The target is the UPF0102 protein Rhola_00005160 from Actinomycetota, possibly a single domain of it: MAQNQIVGKYGEDLAEQYLRDRGYQIVDRNWRCASGEIDLVASHHGRYIFVEVKTRNGSGFGHPFEAITAQKVARMRRLVSQWCLANQKSGVDVRLDAIAVLISGGRVAVEHLKQVF

The starting binder is a nanobody, numbered sequentially along its chain rather than by an antibody scheme: QVQLVETGGGLVQPGGSLKLSCAASGSTSSIVLVGWYRQAPGKQRELVATMMSTGRTNSEDSVKGRFTISRDNAKNTVYLQMNSLKPEDTAVYYCNAIARSPDYREYWGQGTQVTVSS

Here is the predicted structure of the unmutated complex.
Amino acid sequence: MAQNQIVGKYGEDLAEQYLRDRGYQIVDRNWRCASGEIDLVASHHGRYIFVEVKTRNGSGFGHPFEAITAQKVARMRRLVSQWCLANQKSGVDVRLDAIAVLISGGRVAVEHLKQVF
Amino acid sequence: QVQLVETGGGLVQPGGSLKLSCAASGSTSSIVLVGWYRQAPGKQRELVATMMSTGRTNSEDSVKGRFTISRDNAKNTVYLQMNSLKPEDTAVYYCNAIARSPDYREYWGQGTQVTVSS
Repeated sequence: MAQNQIVGKYGEDLAEQYLRDRGYQIVDRNWRCASGEIDLVASHHGRYIFVEVKTRNGSGFGHPFEAITAQKVARMRRLVSQWCLANQKSGVDVRLDAIAVLISGGRVAVEHLKQVF
Repeated sequence: QVQLVETGGGLVQPGGSLKLSCAASGSTSSIVLVGWYRQAPGKQRELVATMMSTGRTNSEDSVKGRFTISRDNAKNTVYLQMNSLKPEDTAVYYCNAIARSPDYREYWGQGTQVTVSS
């Protein structure tokens, strides 16, 4: 539990670095509202990118992201709308991504799934 | 191409302090994250504290307020200051780094033993 929280933060740090290395600018991190949390907000090529990060450390269990359901998509879109309202970003181009971080066997694998919500 | 060497372990009484050092050499400019892990006998290795290249730190709840991770960039060295040590802190402590080269890779030190016993 506490160990899972620190592993999650470590994975978010790796995801942030991954995006910075690829020319993304990090705009917000762990942004909260009454209905939930957005892990990362970035800008890239005139677009705002909203990212959910999942991390798996060493156990050999399956892929960090399970099926992305219609309900999960709807929840993420509501969070994005709230962020846009709070940050006065009406009418901006947005993209909703996922990043999976797998830490195993001396390797760190980062999988960036664009436009999956 | 990153080498990590831990020092500073030893035997200490409960309530005591130790400062661990992790000296990095090789392609140190490629390091993006550093951290300390520990492994007690018969247990899985667990993450204790981390530091991002931006300076952001995270610590596991059982060590918050007692352990502090810090860095001396001129020496390419990361530290773990451990205060108010408890017998439950007894473990081998490992330094860890994630570096770009050209994919992200994980590097480990050899470990240093910390024993907290009266």

The site takes in the target's N-terminus and the helical stretch from Gln3 to Arg22, along with strand residues Arg29, Ile103, Ser104, Val108 and Val110 and the loop at Gly105 and Gly106. All structures and binding effects described here are computed, not measured in a laboratory. Each round makes swaps in the best design so far, beginning with a nanobody that the model cannot place on the target with any confidence.

Round 1 makes two swaps in the binder's CDR3, R100L and D103Y, where neither old residue has a known contact. The variant underperforms in silico and is dropped. It also lacks a reliable pose, so the result has no structural explanation.

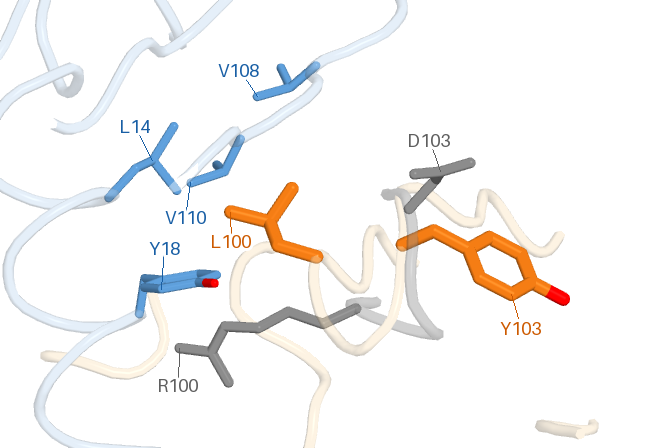
R100L and D103Y, with the old binder overlaid on the new pose, show old side chains in gray, new ones in orange and target Leu14, Tyr18, Val108 and Val110 in blue. These views use one predicted model apiece and draw its polar contacts as dashes; the text follows the consensus of the predictions, so the two can differ.

Round 2 tries I98F, enlarging a CDR3 isoleucine whose partners are unknown. The predicted effect is negative. Placement stays uncertain, so we cannot tell whether the ring is too bulky.

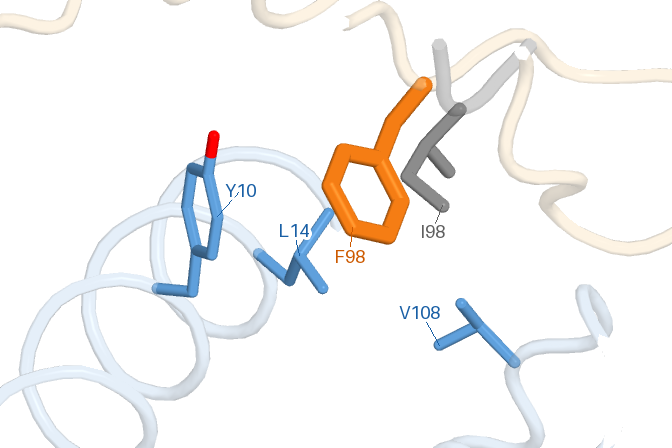
I98F is shown with target Tyr10, Leu14 and Val108.

In round 3, N58S shortens a polar CDR2 side chain with no assigned contacts. This is predicted to weaken binding, although the comparison is again between two uncertain poses.

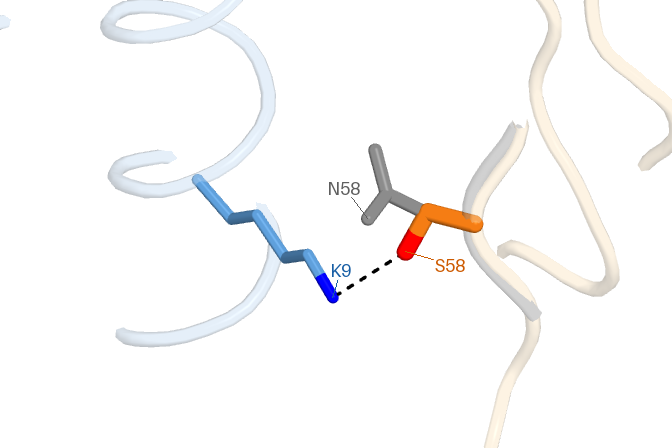
N58S is shown near target Lys9, with the old binder overlaid on the new pose.

Round 4 pairs T50N with S59M in CDR2, also without known contacts. The pair is computed to be unfavorable. No dependable pose emerges to explain why, and the starting design stays.

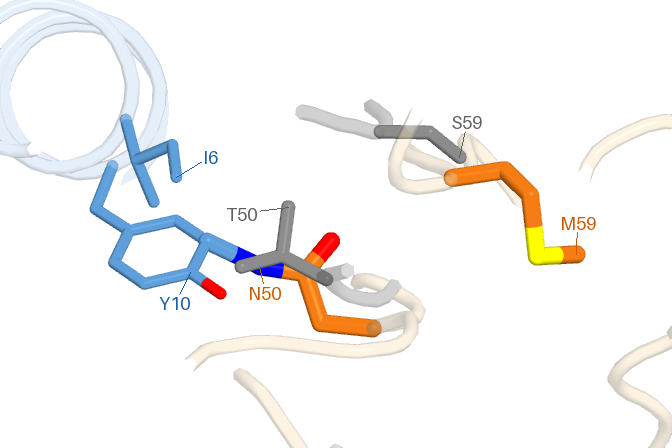
T50N and S59M appear with target Ile6 and Tyr10.

Round 5 combines V34T in CDR1 with N96D in CDR3, neither position having an established partner. The variant outperforms the start by a wide margin in silico and becomes the best design so far. The binder now has a well-defined pose, in which Asp96 hydrogen-bonds to target Tyr10 while Thr34 makes no lasting contact. A carboxylate is a good acceptor for a tyrosine hydroxyl, but this round cannot divide the credit between the swaps.

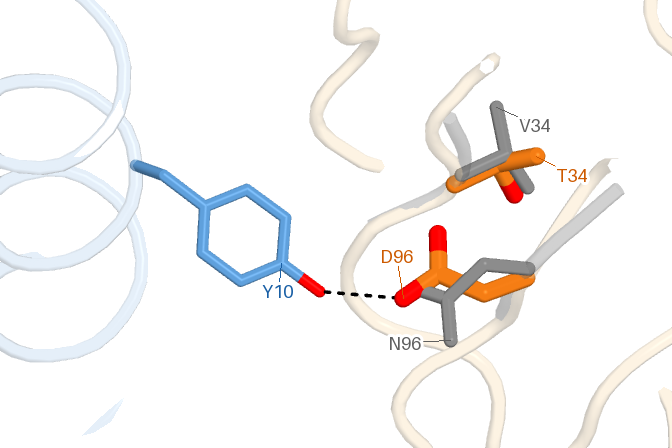
N96D and V34T are shown with target Tyr10.

Round 6 brings I98V and E106S to CDR3. Binder Ile98 lies against target Tyr10, Leu14 and Val108, while Glu106 rests on target Gly106 and shares a backbone hydrogen bond with it. The pair is predicted to be harmless, but gains nothing and is not kept. Val98 reaches only Leu14, and Ser106 touches Gly106 without the hydrogen bond. New contacts from binder Asn58 and Asp61 to target Met1 may offset these losses.

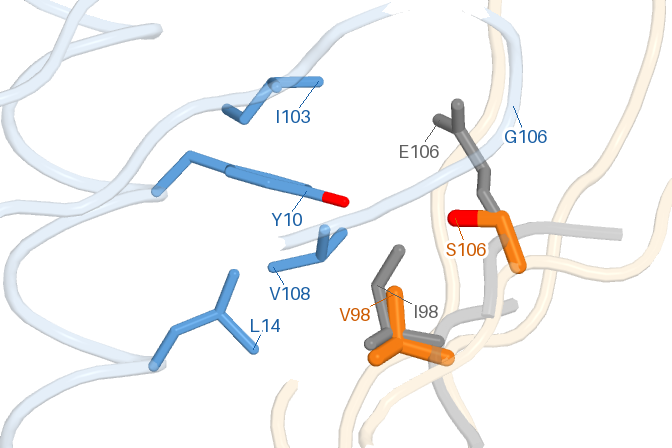
I98V and E106S appear among target Tyr10, Leu14, Ile103, Gly106 and Val108.

Round 7 tests N58Y with E106Q. Binder Asn58 touches target Lys9 and hydrogen-bonds to Asp13, and Glu106 sits against target Gly106. The predicted effect is strongly negative, and the binder loses its defined pose. A tyrosine may fit poorly in this polar spot, though the swap at 106 could contribute too.

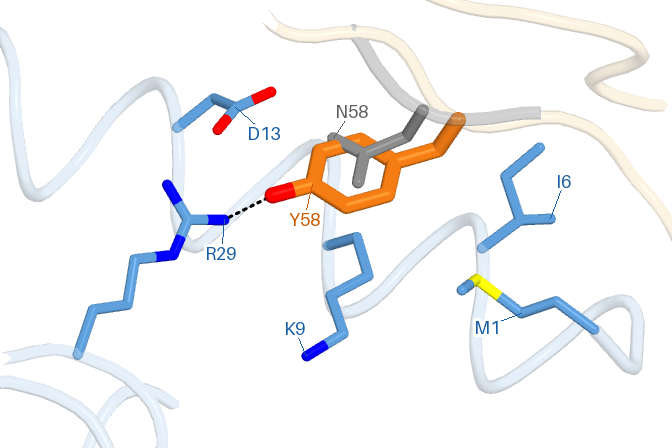
N58Y is shown with target Met1, Ile6, Lys9, Asp13 and Arg29.

Round 8 applies L33Y and Y104D. Leu33 in CDR1 nestles against target Tyr10, Asp13 and Leu14, and Tyr104 in CDR3 covers target Tyr18, Val108 and Val110. Together the swaps are predicted to weaken binding severely, leaving no reliable pose. Either could be responsible, since one adds bulk against the helix and the other puts a charge on a hydrophobic patch.

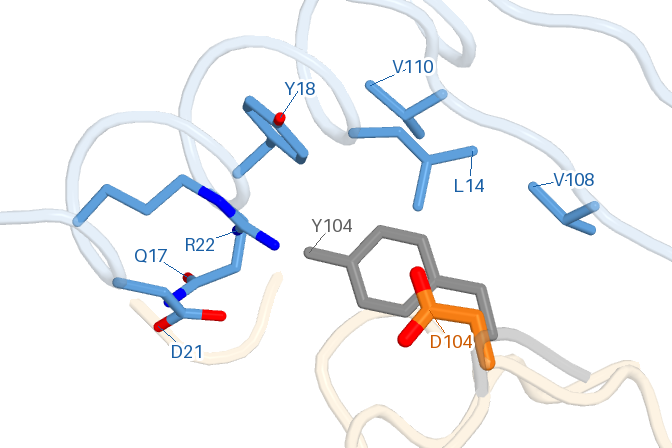
Y104D, overlaid on the earlier pose, is shown with target Leu14, Tyr18, Val108 and Val110.

In round 9 the swaps are R100K and E106N. Binder Arg100 forms a salt bridge with target Asp21, and Glu106 has its backbone bond to target Gly106. Computed binding suffers badly, and placement becomes uncertain. Lysine keeps the charge but lacks arginine's reach and forked hydrogen-bonding group, which may matter, although E106N cannot be excluded as the cause.

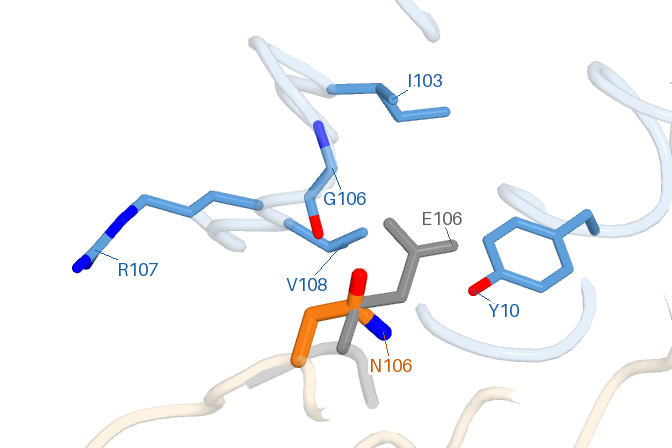
E106N appears with target Tyr10, Ile103, Gly106, Arg107 and Val108.

Round 10 couples T50I with R100S. Binder Thr50 leans on target Tyr10, and Arg100 pairs with Asp21. The variant underperforms heavily in silico and has no trustworthy pose. Serine cannot form the salt bridge and isoleucine might crowd Tyr10, but neither swap is tested alone.

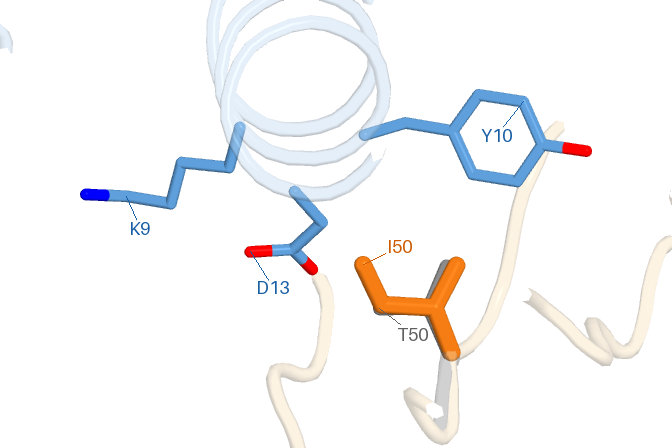
T50I, overlaid on the earlier pose, is shown with target Lys9, Tyr10 and Asp13.

Round 11 makes the single swap V32W in CDR1, where valine touches target Gln17. It is predicted to be very harmful, and the pose is no longer dependable. The likeliest reading is that an indole ring needs more room than the helix surface leaves.

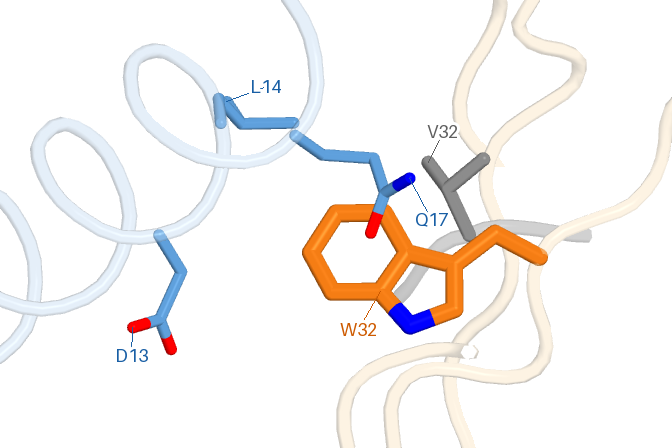
V32W is shown beside target Asp13, Leu14 and Gln17.

Round 12 tries D103N, at a CDR3 position with no persistent target contact. The predicted effect is positive, making this the best design so far. Asn103 has no steady partner either, but the backbone of binder Gly35 gains a hydrogen bond to target Tyr10, and Thr50 now reaches target Ile6. Removing a negative charge may help near a helix rich in acidic residues, though no direct contact explains the gain.

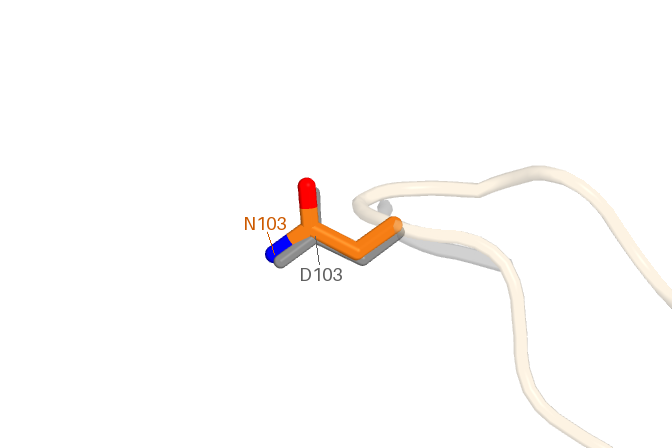
D103N is shown with no target residue close enough to draw.

Round 13 turns to S101A, another CDR3 position that stays clear of the target. Predicted binding is essentially unchanged, and the swap is not adopted. Alanine also makes no lasting contact, so the serine hydroxyl probably contributes little.

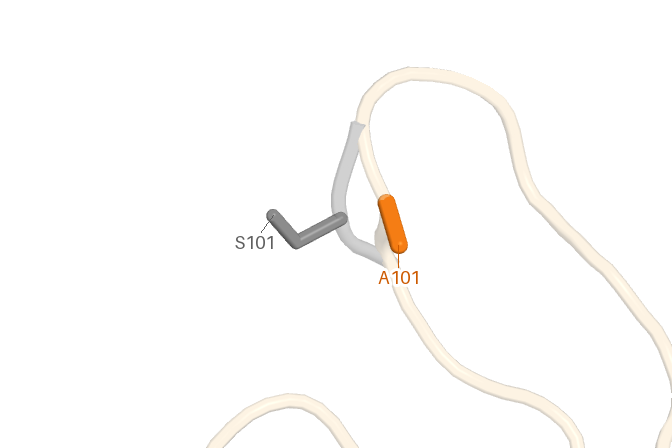
S101A is shown with no target residue within drawing range.

Round 14 joins N58L and S59R in CDR2. Binder Asn58 hydrogen-bonds to target Asp13, while Ser59 only grazes Ile6. The combination is computed to be highly unfavorable, and the model can no longer settle on a pose. Leucine cannot make that hydrogen bond, and arginine adds bulk and charge, so either may be at fault.

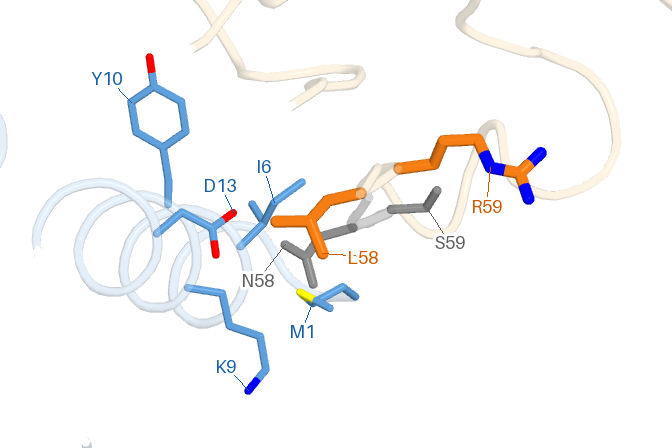
N58L and S59R appear with target Met1, Ile6, Lys9, Tyr10 and Asp13.

Round 15 introduces M52R and I98P. Met52 in CDR2 lies across target Asp13, Glu16 and Gln17, and binder Ile98 contacts target Tyr10, Leu14, Ile103 and Val108. A large loss of binding is predicted, with no reliable pose. Proline could distort the start of CDR3 and give up hydrophobic packing, which would mask any benefit of an arginine near the acidic residues.

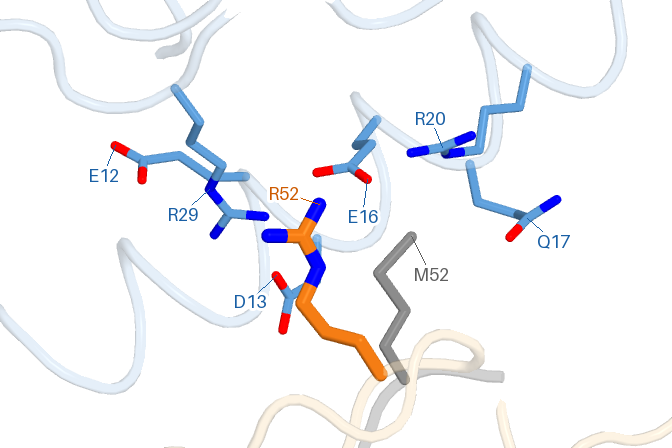
M52R, overlaid on the earlier pose, is shown with target Asp13, Glu16, Gln17 and Arg20.

Round 16 makes M52S alone, replacing the methionine that spans target Asp13, Glu16 and Gln17. This swap is predicted to strengthen binding and is carried forward. Ser52 touches only Asp13, and binder Tyr104 loses its contact with target Tyr18, so extra contact does not explain the gain. A small polar group may simply suit this acidic surface better than a long hydrophobic one.

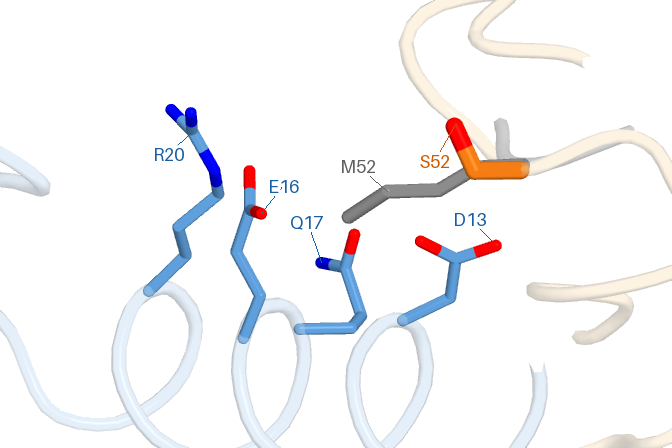
M52S is shown with target Asp13, Glu16, Gln17 and Arg20.

Round 17 tests D96N, restoring the original residue where binder Asp96 touches and hydrogen-bonds to target Tyr10. The predicted effect is neutral, and Asp96 stays. Asparagine keeps the hydrogen bond, although the one from binder Gly35 to Tyr10 disappears. The charge therefore looks dispensable at this stage, hinting that V34T may have mattered in round 5 despite making no steady contact.

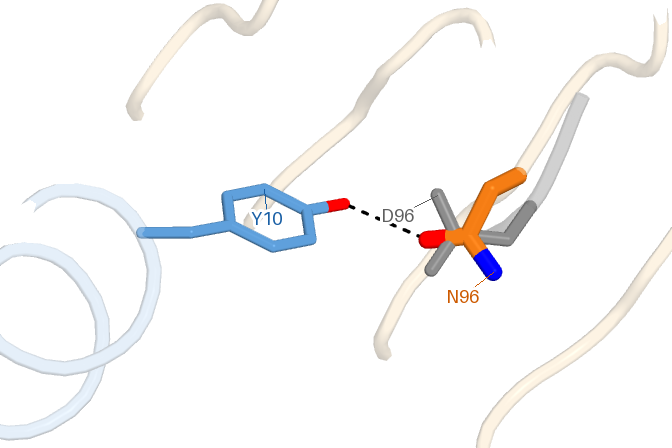
D96N appears beside target Tyr10.

Round 18 tries R56T in CDR2. Binder Arg56 forms salt bridges with target Asp13 and Glu16, but also presses against the like-charged target Arg29. The variant performs about equally in silico and is not kept. Thr56 merely brushes Asp13, so relief from repulsion may balance the lost salt bridges.

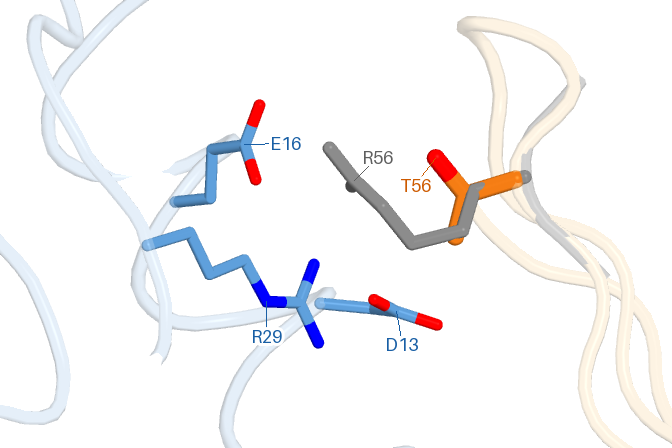
R56T is shown with target Asp13, Glu16 and Arg29.

The best design overall comes from round 16 and carries V34T, M52S, N96D and D103N. It far outperforms the start in silico and has a confidently predicted interface: QVQLVETGGGLVQPGGSLKLSCAASGSTSSIVLTGWYRQAPGKQRELVATMSSTGRTNSEDSVKGRFTISRDNAKNTVYLQMNSLKPEDTAVYYCDAIARSPNYREYWGQGTQVTVSS

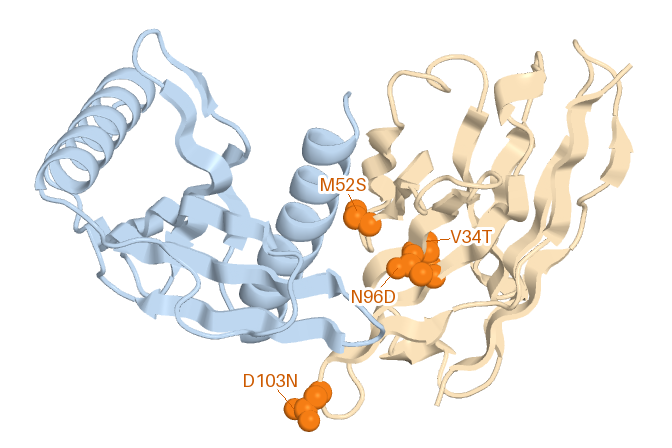
The final complex has the target in pale blue, the binder in pale orange and the side chains that differ from the start as orange spheres.

The predictions favor a binder that surrounds target Tyr10 and covers the hydrophobic surface beside it. Binder Leu33, Leu47, Thr50 and Ile98 pack around that tyrosine, while the Gly35 backbone and Asp96 hydrogen-bond to it, with asparagine serving about as well at 96. Ile98 and Tyr104 provide nonpolar cover for target Leu14 and Val108. At the edges, binder Glu46, Leu47, Asn58, Glu60 and Asp61 meet the target's N-terminal residues, and the Glu106 backbone bonds to target Gly106.

Along the polar side of the helix, the model prefers compact side chains: valine over tryptophan at binder position 32 and serine over methionine at 52, next to the hydrogen bond from Ser53 to target Gln17. It also prefers neutral asparagine to aspartate at 103. Arg100 opposite target Asp21 and Asn58 look worth keeping, whereas the Arg56 salt bridges appear optional. The clearest thing to avoid is bulk at 32. Larger side chains at 33, 50 and 58, proline at 98 and a charge at 104 also look risky, though each is seen only alongside another swap.